# Interface substitutions in a minibinder against a bacterial polynucleotide kinase

A histidine lay at the centre of the site on this bacterial polynucleotide kinase, on a helix next to a largely nonpolar loop. The binder was a 70-residue miniprotein that presented a β-sheet to this surface. All structures and changes in binding were computed, and none was measured experimentally.

Target sequence: MGGWIGVDLDGTLAEYDGWKGEEHIGKPIPAMVERVQQWLAKGYEVRVFTARVSTRESDELAAVKHAIHEWTKRHIGTPLVSTCSKDYAMVELWDDRCVQVIPNTGQPVDPDRAGRHRVGPDFLG

Starting binder: MRVEVEEVVVDGKTFTVEAYYSRRSVEIFVLRDGKVVGYADNVKPEDVRRTIEEGFKSGKFIDLLKRLDQ

The predicted pose of the binder on its target:
Amino acid sequence: MGGWIGVDLDGTLAEYDGWKGEEHIGKPIPAMVERVQQWLAKGYEVRVFTARVSTRESDELAAVKHAIHEWTKRHIGTPLVSTCSKDYAMVELWDDRCVQVIPNTGQPVDPDRAGRHRVGPDFLG
Amino acid sequence: MRVEVEEVVVDGKTFTVEAYYSRRSVEIFVLRDGKVVGYADNVKPEDVRRTIEEGFKSGKFIDLLKRLDQ
Repeated sequence: MGGWIGVDLDGTLAEYDGWKGEEHIGKPIPAMVERVQQWLAKGYEVRVFTARVSTRESDELAAVKHAIHEWTKRHIGTPLVSTCSKDYAMVELWDDRCVQVIPNTGQPVDPDRAGRHRVGPDFLG
Repeated sequence: MRVEVEEVVVDGKTFTVEAYYSRRSVEIFVLRDGKVVGYADNVKPEDVRRTIEEGFKSGKFIDLLKRLDQ
């Protein structure tokens, strides 16, 4: 049974400096693109793991998925599957908005990043 | 993943059909004039041809195109 590596789009694979529409994806981040290309060359499956494909309107979802296929074809060299759901086969996730935990402990690998929030002060209360 | 692309003509209109094959399933996009007008997900590879034919026969892709053109 093969596994897949999940890679977030905005802020991880593509530059992000604000929402500019469902079909707009920023410039590729070279270090991450090169890393994905190396994984693909070794035979790993890579999927774009993104909230962009969580919409339920079918024509909007199709346009978003097509934009991601075109972006990954252009910048990585092959279209990648996109998803907003993980399953048993996801072996790791690369994301600028995650906190890695040490298994079975509840402890973050990097305590300085634990509990970090990216929303405004009023939202955090 | 592997991509197959073909052109289909229905009622004098040309559509581009793109099938993206992953390990276990296929995504199908139907385009007209650079816009996505049809989509099917989780299609089994053996069902790709039937899915495309049924989408055009039912008028599904043509109905979406009329909405975008209007």

That histidine, target His69, was contacted by binder Met1, Tyr20, Glu27 and Phe29. Along the same helix, target Lys65 paired with binder Glu27, and target His66 hydrogen-bonded to binder Glu18. Binder Met1 also covered the target loop from Thr78 to Val81. In each round, substitutions were made in the baseline, the best design up to that point.

## Charged positions facing Lys65

In round 1, with E18A/E27R, the predicted association seemed to deteriorate sharply. The binder glutamates had hydrogen-bonded to target His66 and His69, and Glu27 had formed a salt bridge with target Lys65. Arginine would plausibly repel that lysine, but the variant could not be placed reliably, leaving its contacts unknown.

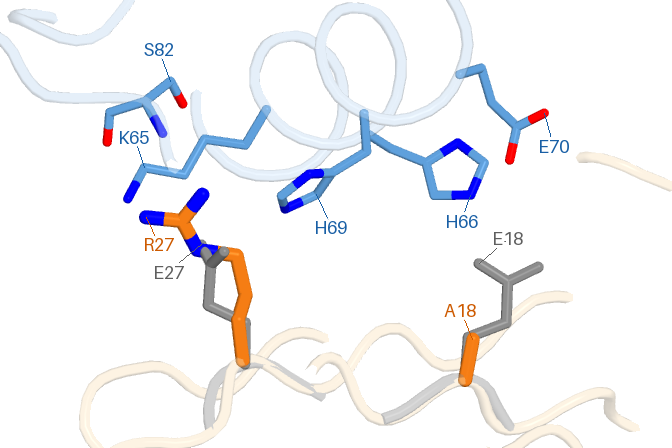
E18A/E27R overlaid on the earlier pose near target Lys65, His66, His69 and Glu70, with old side chains gray, new ones orange and target residues blue. Each close-up shows one of several predicted models, with close polar atoms joined by dashes; only those that persist from model to model count as bonds in the text.

In round 2, computed affinity following S22A/E27N turned out far lower. Binder Ser22 had only grazed target Val81, whereas a neutral asparagine at position 27 could not reproduce the salt bridge to target Lys65. The lost charge was the likelier cause, although no dependable model of the complex emerged.

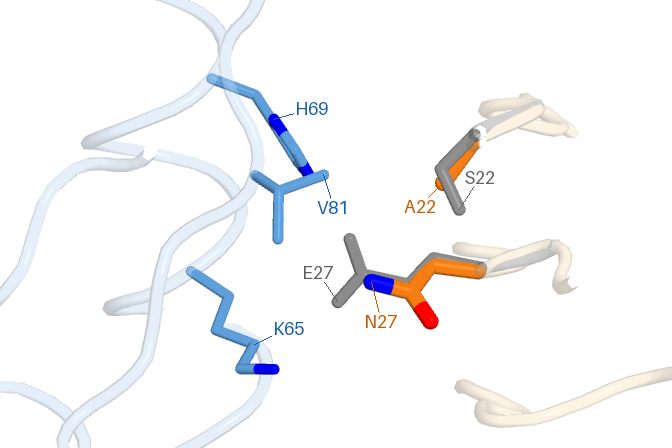
S22A/E27N overlaid on the earlier pose, with target Lys65, His69 and Val81.

In round 3, the R24E/D41E variant was predicted to bind more tightly than the baseline. Binder Arg24 had sat near the like-charged target Arg47; glutamate removed that pairing without making a steady contact. Binder Glu41, one methylene longer than the aspartate that had scarcely reached target Lys65, formed a salt bridge with it. Either change could have helped, and both were carried forward.

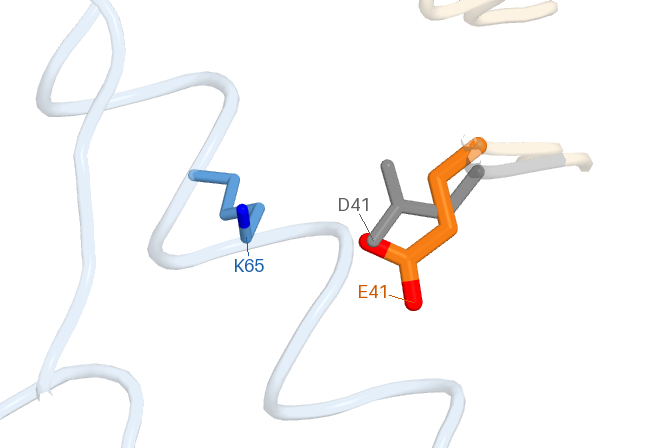
D41E shown with target Lys65.

## The surface around His66 and outlying positions

For V30S/V36I, in round 4, the direction of modelled binding was upward. Binder position 30 made no persistent target contact with either residue, while Ile36 rested against target Ala62 and His66 as valine had, perhaps filling the space better. Elsewhere, binder Met1 gained a backbone hydrogen bond with target Pro79, and binder Leu64 met target Asp59. Binder Leu31 lost its packing against target His66, and binder Tyr39 and Glu41 lost their packing and salt bridge, respectively, with target Lys65. Both substitutions entered the baseline.

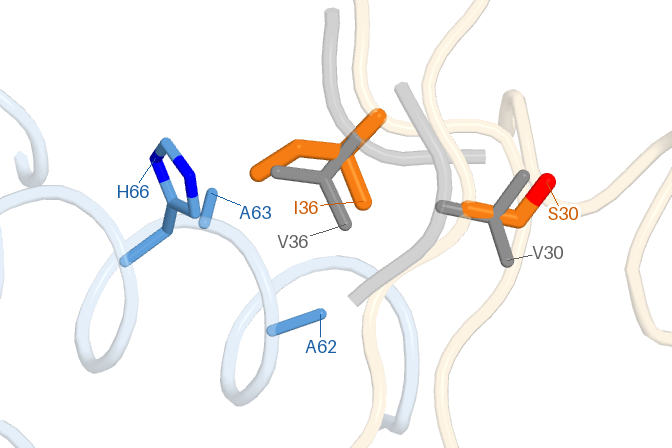
V30S/V36I shown with target Ala62, Ala63 and His66.

In round 5, E18D/R23V on the binder brought predicted binding far below the baseline. Binder Asp18 kept the hydrogen bond to target His66 and remained near target Glu70. Binder Val23, however, lost both the arginine's salt bridge to target Glu45 and its hydrogen bond to the backbone of the target's own Met1. This suggested position 23 as the main source of the loss.

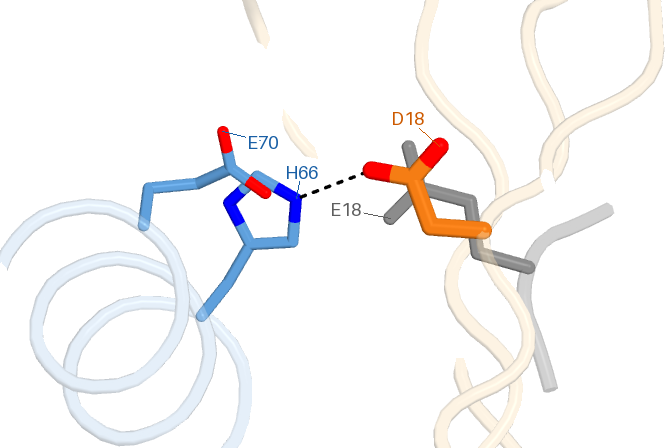
E18D shown with target His66 and Glu70.

In round 6, K44R/G59E roughly retained the computed affinity of the baseline. Neither binder position engaged the target steadily before or after, and the loss of packing between binder Leu64 and target Asp59 had no evident cost. The pair was not adopted.

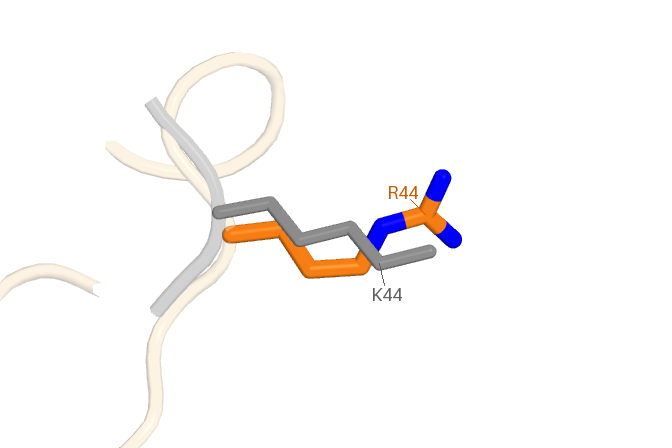
K44R, with no target residue close enough to be drawn.

With Y20L/Y39F, in round 7, the modelled association seemed to weaken greatly. Binder Tyr20 had lain against target His69 and Pro79, and binder Tyr39 against target Leu61 and Ala62. Leucine lacks the flat face that suits histidine and proline rings, and phenylalanine lacks the hydroxyl. The variant had no reliable placement, and the two effects could not be separated.

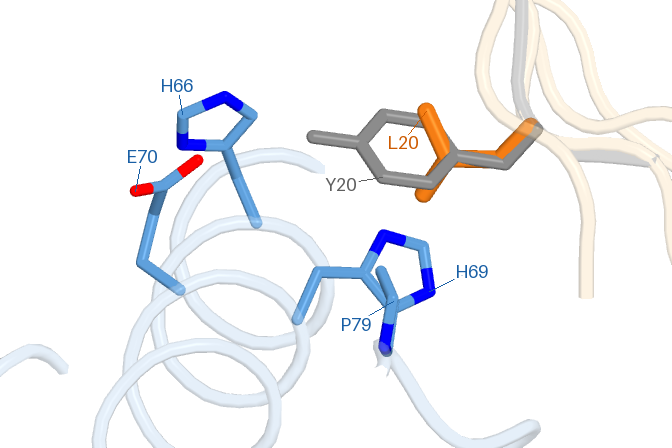
Y20L overlaid on the earlier pose, with target His66, His69, Glu70 and Pro79.

In round 8, predicted affinity following F15Y/K66I was essentially unchanged. Neither the old nor the new binder side chains made lasting contact with the target, which probably explained the tolerance. The baseline was kept.

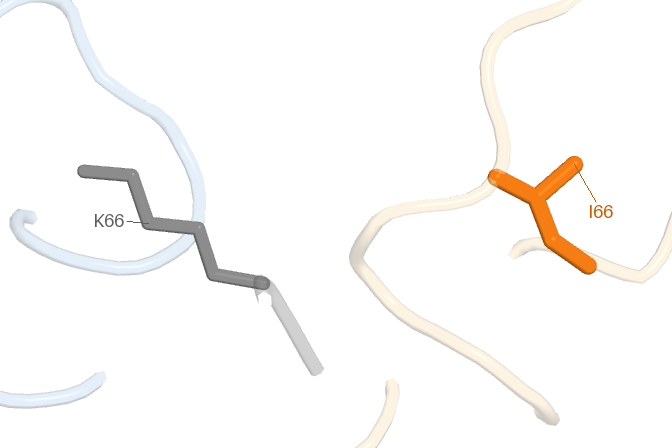
K66I with the old binder overlaid on the new pose and no target residue close enough to be drawn.

## The Pro79 loop and the centre of the helix

In round 9, the complex with the M1Q/S22R variant was computed to be much weaker than the baseline complex. Binder Met1 had nestled against target His69, Pro79, Leu80 and Val81, with backbone hydrogen bonds to Thr78 and Pro79. Polar glutamine may have suited this patch poorly, and arginine in place of binder Ser22 may have crowded target Val81. The new contacts could not be established.

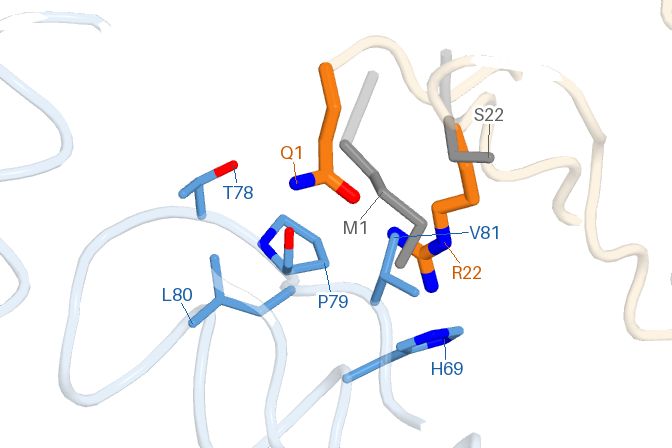
M1Q/S22R overlaid on the earlier pose, with target His69 and Thr78 to Val81.

For F29L/L31T, in round 10, predicted binding moved steeply downward. Binder Phe29 had spanned target Ala62, Lys65, His66 and His69, while binder Leu31 only brushed His66. No trustworthy arrangement was found for the variant, but leucine probably could not cover the helix as the aromatic ring had.

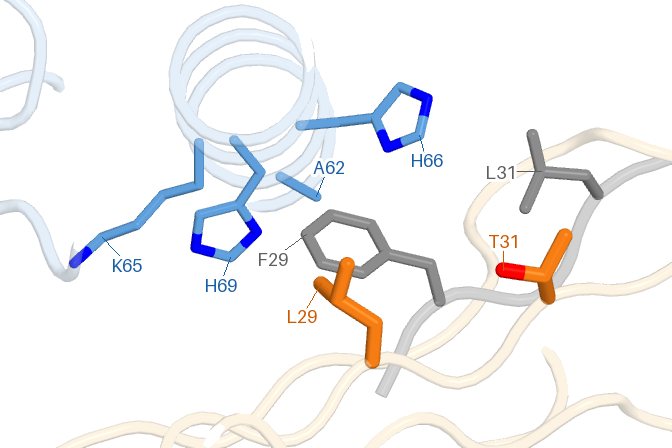
F29L/L31T shown with target Ala62, Lys65, His66 and His69.

In round 11, placing M1L/R23W on the binder sent modelled binding far below the baseline. Binder Leu1 preserved the contacts with target Pro79, Leu80 and Val81 but lost those with His69 and Thr78. Binder Trp23 found no steady partner, forfeiting the arginine's links to target Glu45 and Met1. Both the reach of methionine and the charge of arginine may have mattered.

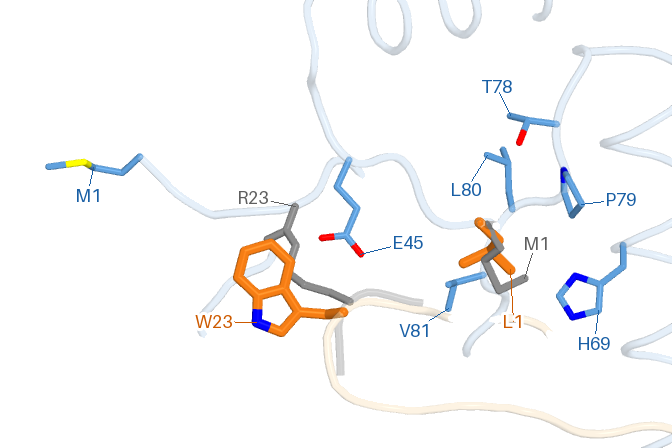
M1L/R23W shown with target Met1, Glu45, His69 and Thr78 to Val81.

In round 12, E27A/L31F left the expected affinity greatly diminished. Alanine could supply neither the salt bridge from binder Glu27 to target Lys65 nor its hydrogen bond to target His69. Binder Phe31 added bulk where leucine had skimmed target His66, but its effect was unclear because the binder's position became uncertain.

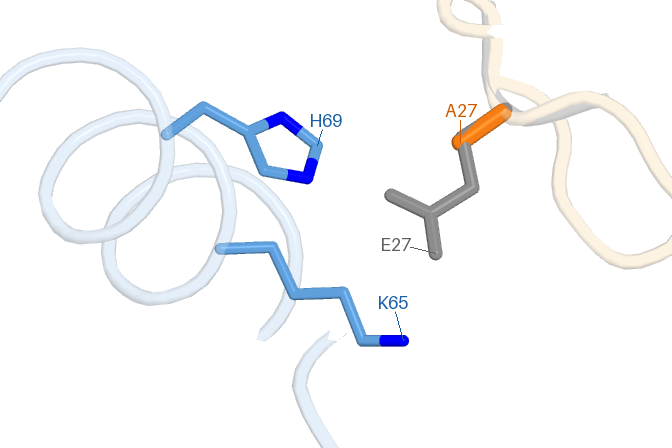
E27A overlaid on the earlier pose, with target Lys65 and His69.

With R23M/F29I, in round 13, the predicted association appeared to deteriorate severely. Methionine removed the binder charge that had paired with target Glu45, and β-branched isoleucine replaced the ring that had covered the target helix from Ala62 to His69. Either loss could explain why no well-defined complex was obtained.

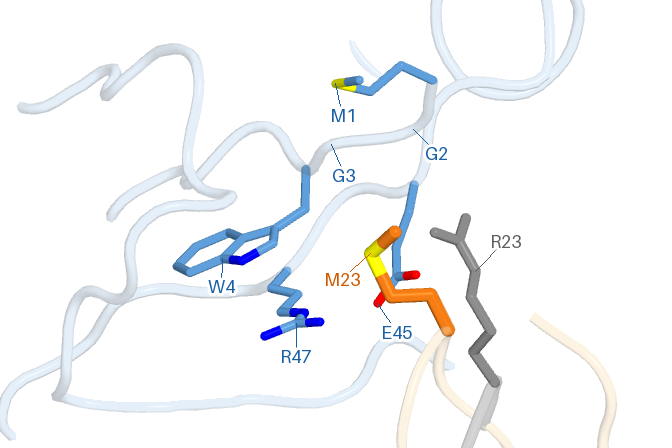
R23M shown with target Met1 to Trp4, Glu45 and Arg47.

In round 14, computed affinity after M1F/F29N proved far lower. A rigid ring replaced the flexible binder methionine at the target's Pro79 loop, and a small polar amide replaced binder Phe29 against the helix. Both patches of nonpolar contact were plausibly disturbed, although the model was too uncertain to show how.

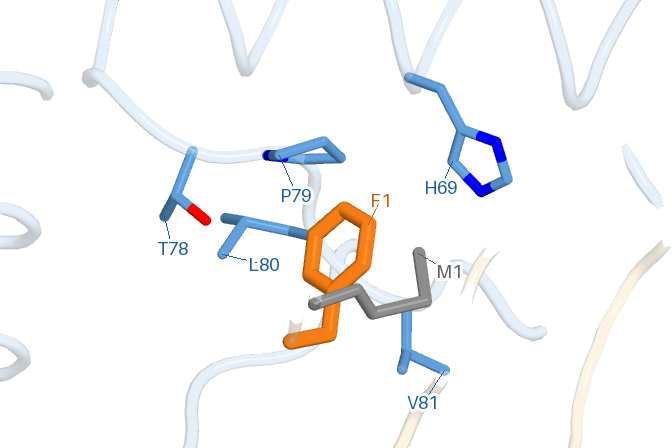
M1F overlaid on the earlier pose, with target His69 and Thr78 to Val81.

## Polar contacts along the helix and the flanking loops

In round 15, the E18Y/Y21F variant was predicted to bind much less tightly than the baseline. Binder Tyr21 had made no steady target contact, whereas binder Glu18 had hydrogen-bonded to target His66 despite the nearby negative charge of target Glu70. Any relief of repulsion was apparently outweighed, perhaps by the bulk of tyrosine or loss of that bond. The variant's contacts were unresolved.

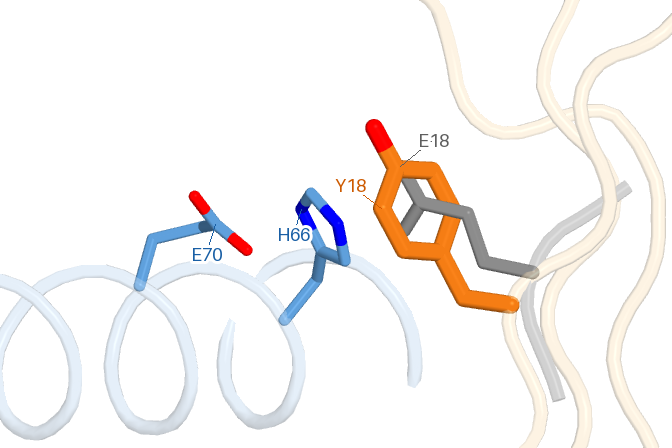
E18Y shown with target His66 and Glu70.

For E27Y/K66Y, in round 16, the direction of computed binding was strongly downward. Binder Lys66 lay outside the contact surface and had tolerated isoleucine in round 8. Losing the binder carboxylate between target Lys65 and His69 was therefore the more plausible cause, though the variant could not be positioned with confidence.

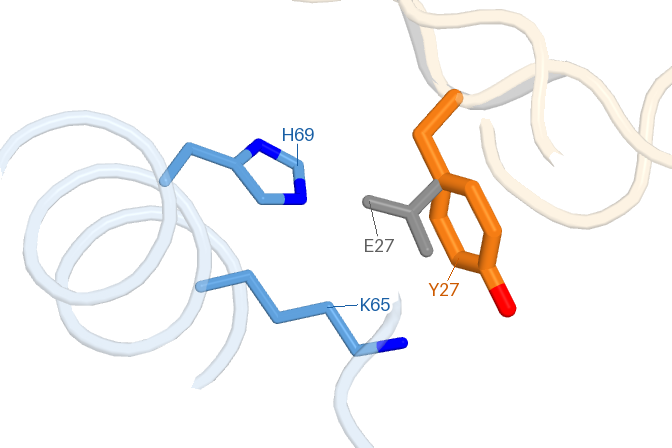
E27Y overlaid on the earlier pose, with target Lys65 and His69.

In round 17, Y39H/L64R on the binder lowered predicted binding relative to the baseline. Binder His39 still touched target Ala62 but no longer Leu61. Binder Arg64 added a salt bridge to target Asp59 while losing the leucine's contact with Ser58. Target Lys65 also exchanged its salt bridge with binder Glu27 for one with binder Glu41. The new ion pairs apparently did not make up for the losses.

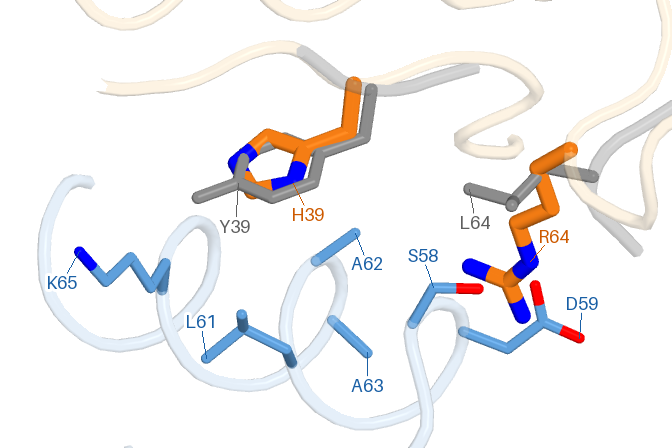
Y39H/L64R shown with target Ser58, Asp59, Leu61, Ala62 and Lys65.

In round 18, S25G/G59E improved the modelled affinity over the baseline. Neither binder position contacted the target steadily before or after, so direct contacts did not explain the result. Binder Glu24 now lay against target Arg47, although it also neared target Asp87, and binder Arg23 approached the like-charged Arg47. Binder Leu64 left target Asp59. Because G59E had been part of a neutral pair in round 6, glycine may have helped by letting the binder loop adjust, but it was not tested alone. Both substitutions were carried forward.

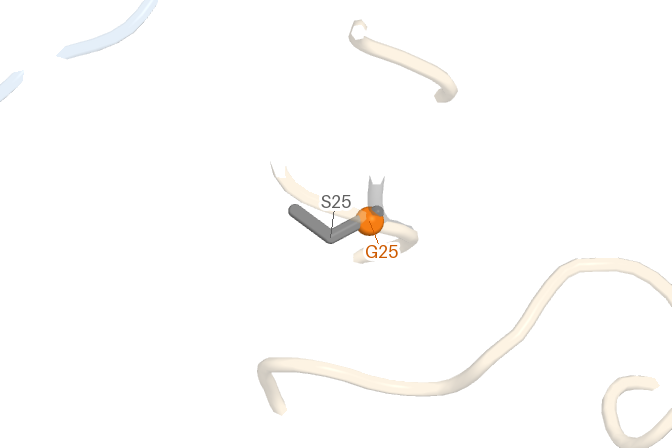
S25G, with no target residue close enough to be drawn.

With E27D/F29G, in round 19, the predicted association seemed to weaken drastically. Aspartate kept the binder's charge but shortened its reach toward target Lys65 and His69, while glycine removed the side chain that had covered the helix. No credible binding geometry remained from which to apportion the loss.

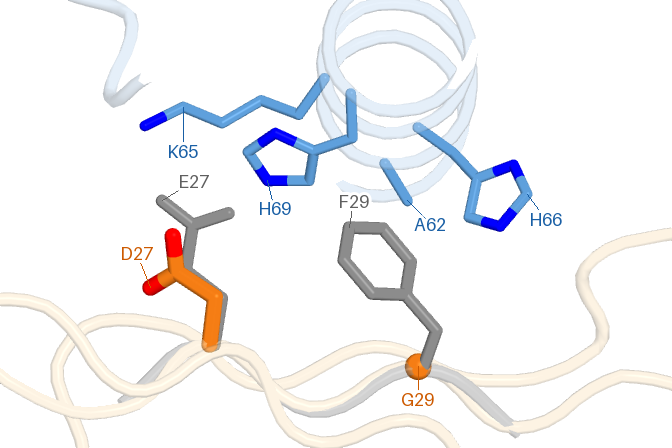
E27D/F29G overlaid on the earlier pose, with target Ala62, Lys65, His66 and His69.

## The interface as a whole

The best design was that of round 18, which carried R24E/S25G/V30S/V36I/D41E/G59E. It was predicted to bind far better than the starting design, and its interface was modelled with confidence.

Final binder: MRVEVEEVVVDGKTFTVEAYYSREGVEIFSLRDGKIVGYAENVKPEDVRRTIEEGFKSEKFIDLLKRLDQ

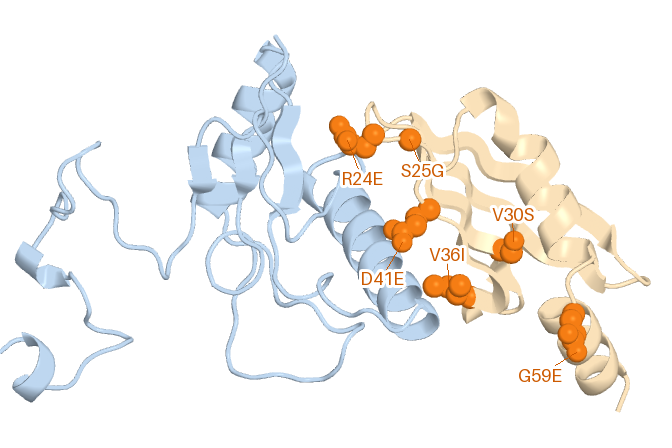
The whole final complex, with the target pale blue, the binder pale orange and side chains that differ from the start as orange spheres.

The predictions favored preserving the binder residues around target His69. These were a flexible, nonpolar Met1 along the target's Pro79 loop, an aromatic Tyr20 against His69 and Pro79, an aromatic Phe29 across the helix, and a Glu27 long enough to reach both Lys65 and His69. On the flanks, they favored binder Glu18 beside target His66 and a positive binder Arg23 opposite target Glu45. Every variant that altered one of these positions was predicted to bind far more weakly, although the substitutions came in pairs and individual roles remained inferences.

Predicted gains came at the margins. The favored binder had an acidic residue at position 24, which in the final model formed a salt bridge with target Arg47, and a glycine beside it. It also had a nonpolar Ile36 against target Ala62 and His66, and kept Tyr39 over target Leu61 and Ala62. The predictions disfavored shortening, neutralizing or reversing the acid at binder position 27, removing the central aromatic rings, replacing Met1 or Arg23 even with nonpolar residues, and gaining peripheral salt bridges at the expense of central contacts.